The starting design is a 69-residue minibinder modelled against an arsenate reductase from Embleya. It sits with its first helix across a group of target loops, while its second strand runs alongside and reaches a short target helix.

Target sequence: MEVWLNPACSKCRAAVDLLDAEGASYTVRRYLEEPPSGAGIEAVLGRLGLEPWDFTRLGEAVAAELGIADWGREAGDRARWVAALAAHPVLIQRPIITADDGHAVVGRSPEAVRSVLG

Starting binder sequence: SNLIKEVKIRKSKENADKLDDKLFDFKEEYPKVKLEYNVYIEEDENGEEYLVFAIKVPEEYVEEVRKLQ

Modelled complex:
Amino acid sequence: MEVWLNPACSKCRAAVDLLDAEGASYTVRRYLEEPPSGAGIEAVLGRLGLEPWDFTRLGEAVAAELGIADWGREAGDRARWVAALAAHPVLIQRPIITADDGHAVVGRSPEAVRSVLG
Amino acid sequence: SNLIKEVKIRKSKENADKLDDKLFDFKEEYPKVKLEYNVYIEEDENGEEYLVFAIKVPEEYVEEVRKLQ
């Protein structure tokens, strides 16, 4: 089990606290310090079952500076969104918990975190 | 059967993260509700930049979304 987290994020701390309370074994990736590649982002989106615009933190100032509000959200637009997430990892929604079987969740609720514990 | 309304919420760059978090969490809590939003930059009279969240949501959830401010 791998957790992509930002230690400053309260939802990330809550997710880790719940995993610890359940006795889960996991590794941590600080994705702001070790940014994923575009291919890594595509893999995670596939495991999550999300489109890149559902995975993007639109409230980050850099999103507005890029003019993301004007971008299309169709299949032909995916590459532009993935490139932005790779170039600006602060845009990545967190925490991401990838189970050993390869499915993933955005662990922002107790229900989502428990869903990876099987 | 559902009218879609737009709710606009202004945030400083410093406070935008909290609203973004609440909107994502709202979508997780209400997965069948069609909520979409965009964020863009505006300037006030003094040239200070702020963010505008333009939130499209069914009419019956407008007040719930406004509580997220």

On the binder's first helix, Asp20 hydrogen bonds to the backbone of target Leu58 and Gly59. Binder Asp21 forms salt bridges with target Arg57, Arg94 and Arg108, and binder Asp25 also pairs with Arg108. Between these aspartates, binder Phe24 rests against target Gln93, Val106 and Arg108. The strand, from binder Tyr37 to Ile41, meets target Leu58, Ala64, Glu65, Ala69 and Arg73.

Every effect below comes from how a structure prediction rates the interface, so neither structures nor outcomes are measured. Each mutant is built on and compared with the template, meaning the best design up to that point. Replacements are always in the binder.

The first mutant combines aspartate 17 to glutamine with phenylalanine 24 to glutamate, and is computed to be unfavorable. The prediction can no longer place the binder reliably. Asp17 only grazes target Arg57 and Gly59 in the template, whereas Phe24 is well engaged, so the ring is the likelier loss, though this pair cannot separate them.

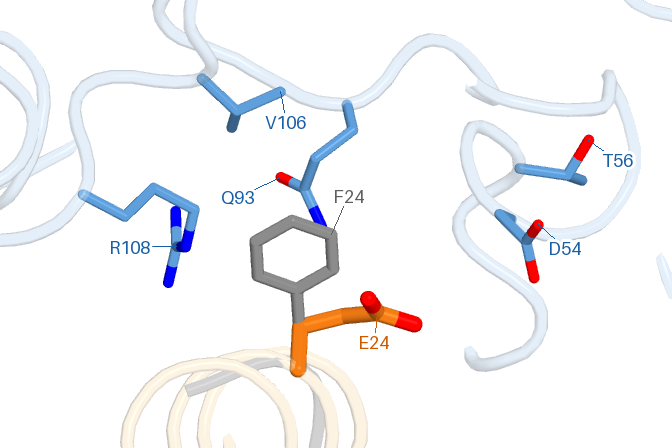
Phenylalanine 24 to glutamate, overlaid on the template pose near target Gln93, Val106 and Arg108, with the old side chain gray, the new one orange and target residues blue. Throughout, dashed lines are the polar contacts of just the one model drawn; the text goes by what most predictions agree on, which may be fewer bonds.

Aspartate 20 to leucine, together with asparagine 38 to glutamine, is also computed to be unfavorable, and the binding mode becomes uncertain. Leucine's side chain cannot hydrogen bond to the target backbone, and the longer glutamine may be poorly placed for the bond that Asn38 makes to target Arg73. Either could be responsible.

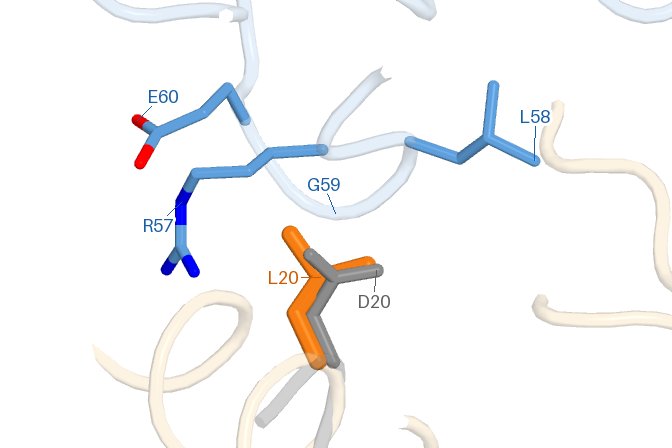
Aspartate 20 to leucine, overlaid on the template pose beside target Arg57, Leu58, Gly59 and Glu60.

For phenylalanine 24 to aspartate alone, the computed effect is unfavorable, with no dependable placement of the binder. An acid might seem a good partner for target Arg108, but a short, charged side chain probably cannot cover Val106 and the nonpolar parts of Gln93 and Arg108 as the ring does.

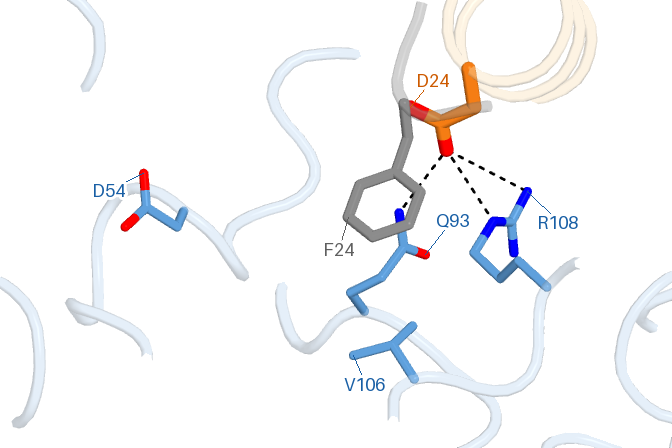
Phenylalanine 24 to aspartate, with target Asp54, Gln93, Val106 and Arg108.

Phenylalanine 24 to glutamate, now by itself, is computed to be unfavorable too. The extra methylene does not restore a credible complex, which shows that this replacement is enough to unsettle the first mutant. Target Asp54 lies nearby and may further discourage an acid here.

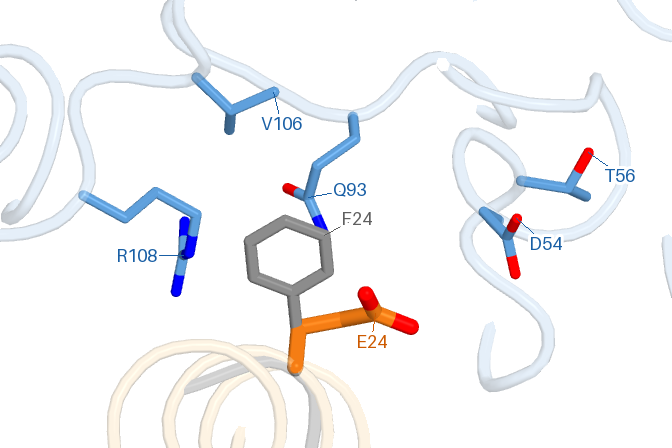
Phenylalanine 24 to glutamate, overlaid on the template pose among target Asp54, Gln93, Val106 and Arg108.

Pairing aspartate 20 to asparagine with aspartate 21 to tyrosine gives an unfavorable computed result, and the binder's position is unresolved. The pair removes negative charge from an arginine-rich surface, and tyrosine cannot reproduce the salt bridges of Asp21. That is a plausible cause, but the two contributions are mixed.

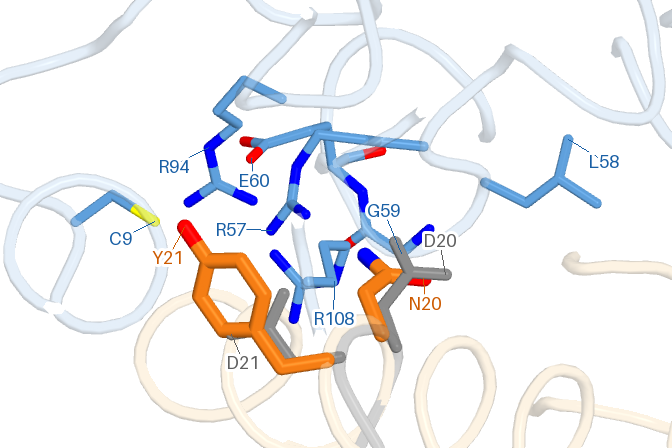
Aspartate 21 to tyrosine and aspartate 20 to asparagine, overlaid on the template pose near target Arg57, Gly59, Arg94 and Arg108.

Alanine 54 to valine plus glutamate 64 to alanine is computed to be favorable, and this mutant becomes the template. These binder positions, in the third strand and second helix, have no consistent contact with the target before or after. The model even loses the salt bridge from binder Lys27 to target Asp54 and the backbone hydrogen bond from binder Tyr37 to target Arg73, so the contacts do not explain the gain. Valine suits strands and alanine suits helices, which might steady the binder's own fold.

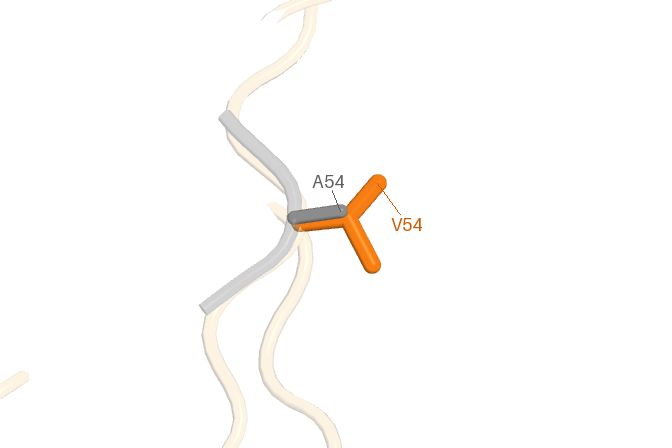
Alanine 54 to valine, with no target residue near enough to draw.

With aspartate 20 to serine, the computed change is strongly favorable, and serine is carried forward. It keeps the hydrogen bond to the backbone of target Gly59 while giving up the aspartate's packing against Arg57 and Gly59. Around it, binder Ala16 now touches Gly59, Asp17 forms a salt bridge with target Arg57, and Asp21 trades its salt bridge to target Arg108 for a hydrogen bond to Gln93. The smaller side chain seems to let the helix settle better against the loop. The Lys27 and Tyr37 interactions are also present again in this template.

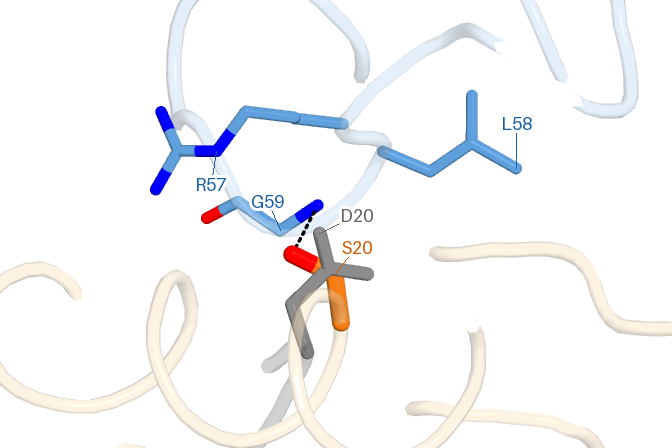
Aspartate 20 to serine, beside target Arg57, Leu58 and Gly59.

Phenylalanine 24 to tyrosine is computed to be unfavorable. The ring still meets target Gln93, Val106 and Arg108, but binder Asp25 stops lying against Arg108, and the Lys27 salt bridge and Tyr37 hydrogen bond disappear. Accommodating the hydroxyl may nudge the binder enough to loosen its neighbors.

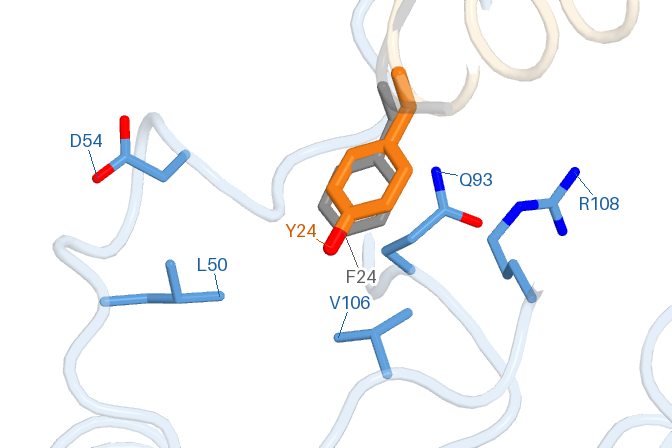
Phenylalanine 24 to tyrosine, with target Leu50, Asp54, Gln93, Val106 and Arg108.

Isoleucine 41 to leucine is computed to be about neutral, so the template keeps isoleucine. Leucine holds the contact with target Ala64 and drops the one with Glu65. This end of the strand appears to accept either shape of hydrophobic side chain.

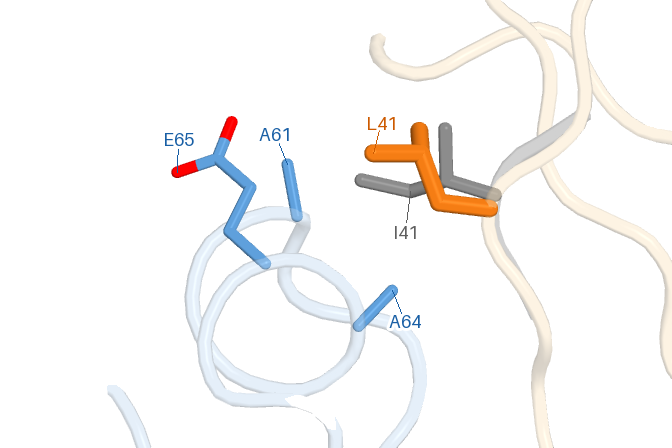
Isoleucine 41 to leucine, facing target Ala61, Ala64 and Glu65.

Changing aspartate 21 to glutamine is computed to be strongly unfavorable, and the prediction no longer settles on a trustworthy complex. In the template, Asp21 pairs with target Arg57 and Arg94, hydrogen bonds to Gln93 and touches Arg108. Glutamine can still hydrogen bond, but it is longer and neutral. As the earlier tyrosine mutant also suggests, this site seems to need a compact negative charge.

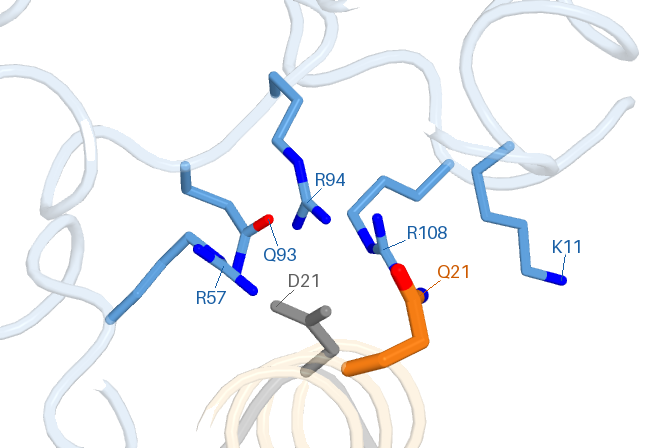
Aspartate 21 to glutamine, overlaid on the template pose among target Arg57, Gln93, Arg94 and Arg108.

The combination of alanine 16 to tyrosine and isoleucine 41 to lysine has a strongly unfavorable computed effect. Tyr16 finds no lasting contact where alanine touches target Gly59, and Lys41 only brushes Ala64 and Glu65, without the salt bridge its charge might suggest. Binder Ser20 gains contact with target Arg57, but Asp17 loses its salt bridge there and binder Lys13 comes away from target Ala61. Both replaced sites lose nonpolar contact, so neither can be singled out.

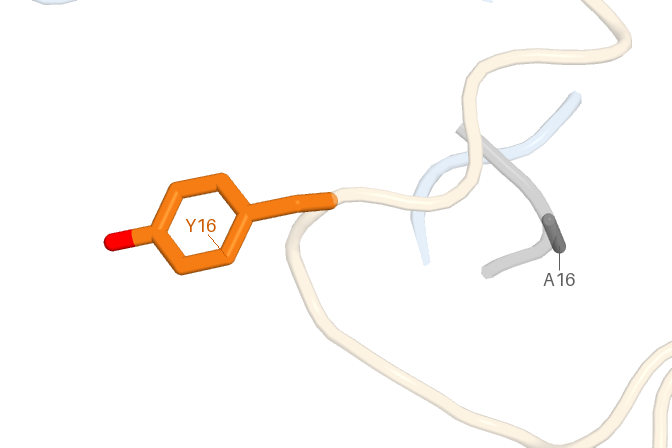
Alanine 16 to tyrosine, with the template overlaid on the new pose and no target residue within drawing range.

Aspartate 25 to asparagine is computed to be strongly unfavorable, leaving the binder without a reliable placement. Asp25 both lies against target Arg108 and forms a salt bridge with it. Since asparagine is almost the same size and shape, the missing charge is the most likely explanation.

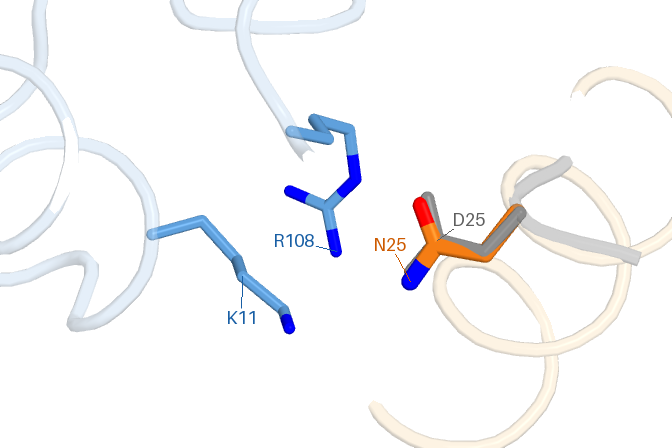
Aspartate 25 to asparagine, overlaid on the template pose near target Lys11 and Arg108.

For phenylalanine 24 to methionine, the computed outcome is again strongly unfavorable, and the docking becomes doubtful. Methionine is hydrophobic, but its flexible chain offers no flat face to target Gln93, Val106 and Arg108. Among the residues tried here, only the aromatic ones keep a well-defined complex, so shape seems to matter as well as hydrophobicity.

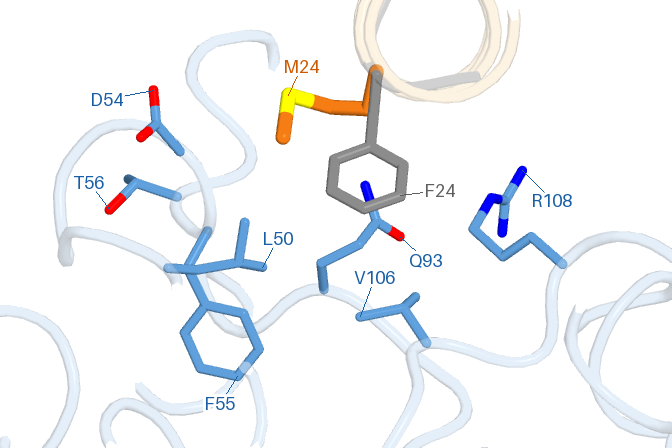
Phenylalanine 24 to methionine, overlaid on the template pose near target Leu50, Gln93, Val106 and Arg108.

Aspartate 25 to tyrosine is likewise computed to be strongly unfavorable. An aromatic ring can in principle stack on an arginine, but no convincing complex emerges to show that with target Arg108. Added surface apparently does not make up for the salt bridge.

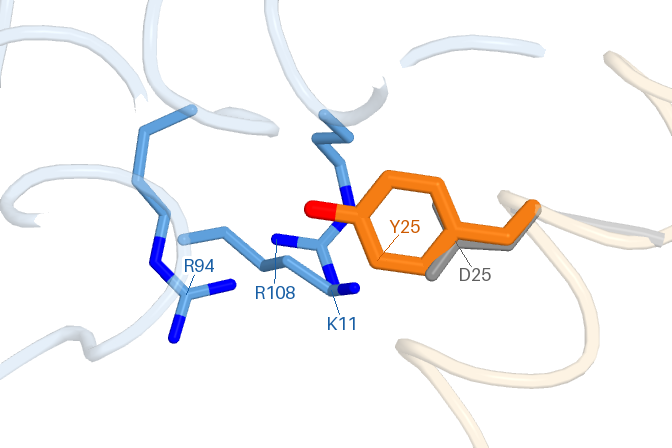
Aspartate 25 to tyrosine, overlaid on the template pose with target Lys11, Arg94 and Arg108.

Taking aspartate 25 to glycine also comes out as strongly unfavorable in the computation. Gly25 has no lasting target contact, and the binder shifts. Binder Asp17 and Asp21 now pair with target Arg108 and binder Val39 reaches Gly59, while Lys13 and Ala16 lose target Ala61 and Gly59, respectively. Glycine may weaken the helix, but all the replacements at this position remove the charge, which suggests that an acid here holds the binder in register.

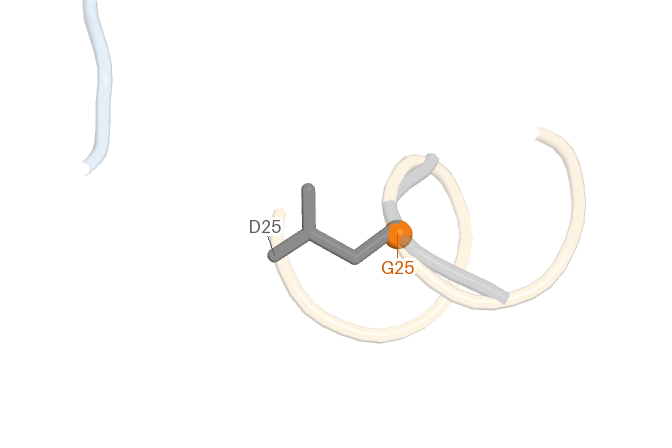
Aspartate 25 to glycine, with the template overlaid on the new pose and no target residue close enough to show.

Aspartate 17 to glutamine, combined with serine 20 to aspartate, is computed to be strongly unfavorable. Gln17 gives up the salt bridge to target Arg57, but turns a like-charge approach to Glu60 into a hydrogen bond. Asp20 presses against target Arg57, Leu58 and Gly59. Binder Asp21 swaps its Gln93 bond back for the Arg108 salt bridge, Asp25 lies less closely on Arg108, and Lys27 loses target Asp54. Undoing the serine probably accounts for much of the drop, given its earlier effect alone, while the glutamine's share is unknown.

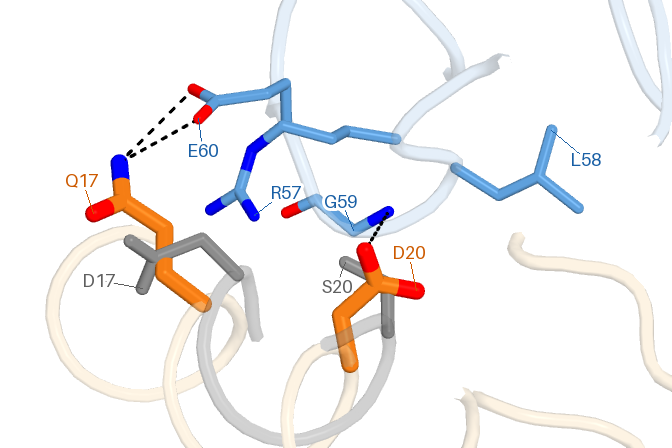
Serine 20 to aspartate and aspartate 17 to glutamine, along target Arg57, Leu58, Gly59 and Glu60.

Aspartate 17 to proline is computed to be favorable and joins the template. The salt bridge to target Arg57 goes, but so does the like charge next to Glu60. The proline ring rests on target Gly59 and Glu60, and binder Ser20 gains contact with Arg57. Proline is often tolerated near the start of a helix, where this one sits, and close neutral packing seems to be worth more here than an acid caught between opposite charges.

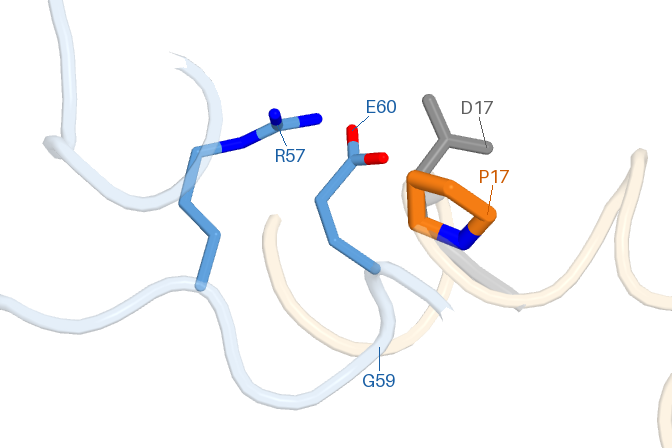
Aspartate 17 to proline, with target Arg57, Gly59 and Glu60.

The computed effect of serine 20 to asparagine is unfavorable. Asn20 adds a hydrogen bond to the backbone of target Leu58 and more contact with Gly59, which binder Val39 now reaches too. However, binder Ala16 and Pro17 both lose Gly59, and the Lys27 salt bridge breaks. Like aspartate, asparagine appears large enough to hold the start of the helix off the loop, so size is probably more important here than charge.

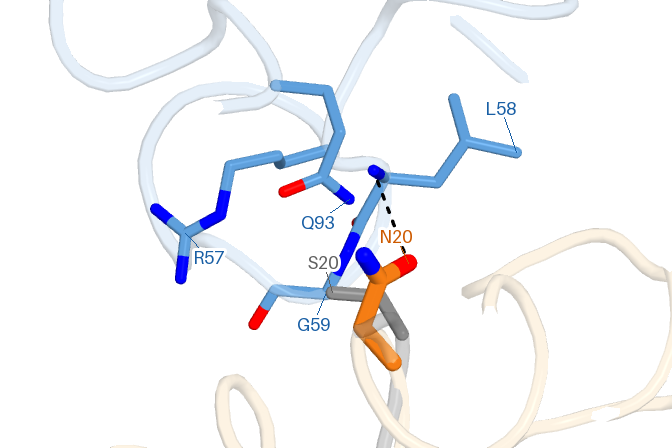
Serine 20 to asparagine, near target Arg57, Leu58, Gly59 and Gln93.

Valine 39 to isoleucine is computed to be strongly unfavorable. Either side chain touches target Leu58, but with isoleucine, binder Ser20 loses target Arg57 and binder Phe53 loses Gly59. Binder Glu49 also moves away from the like-charged target Glu65, evidently without compensating. The added carbon may act as a wedge in a tight space.

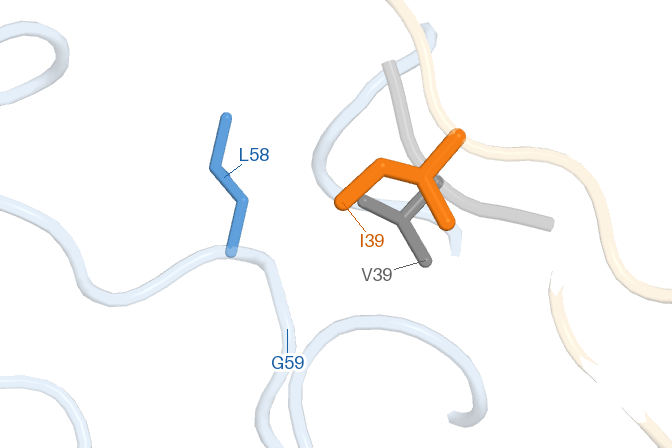
Valine 39 to isoleucine, next to target Leu58 and Gly59.

The best design overall therefore carries aspartate 17 to proline, aspartate 20 to serine, alanine 54 to valine and glutamate 64 to alanine. It is computed to be far more favorable than the start, and its interface is predicted with confidence.

Final binder sequence: SNLIKEVKIRKSKENAPKLSDKLFDFKEEYPKVKLEYNVYIEEDENGEEYLVFVIKVPEEYVEAVRKLQ

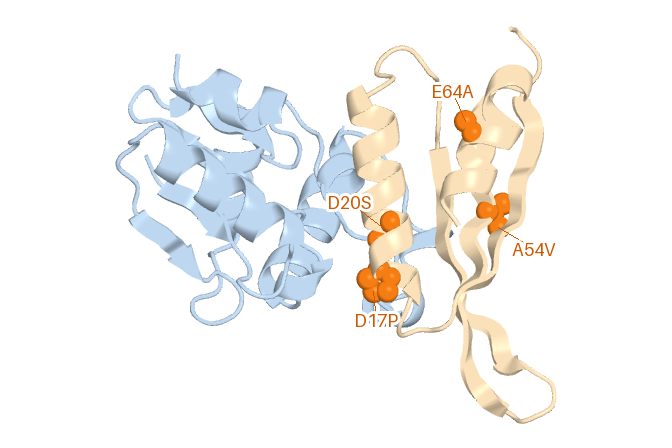
The whole final complex, with the target pale blue, the binder pale orange and the side chains that differ from the start as orange spheres.

For this target, the predictions favor a helix that presents two acids with an aromatic ring between them. Binder Asp21 serves target Arg57, Arg94 and Gln93, binder Asp25 serves Arg108, and binder Phe24 covers the patch around Val106. Even conservative departures are disfavored, including amides in place of the acids and tyrosine or methionine in place of the ring.

Against the target loop from Arg57 to Glu60, the predictions favor compact residues: serine at binder position 20 to bond to the Gly59 backbone, proline at 17 and, less certainly, alanine at 16. On the strand, they prefer valine at 39 and accept isoleucine or leucine at 41. The things to avoid are neutralizing the arginine-facing acids, putting charge at 24, and adding bulk near target Leu58 and Gly59, even when it brings another hydrogen bond.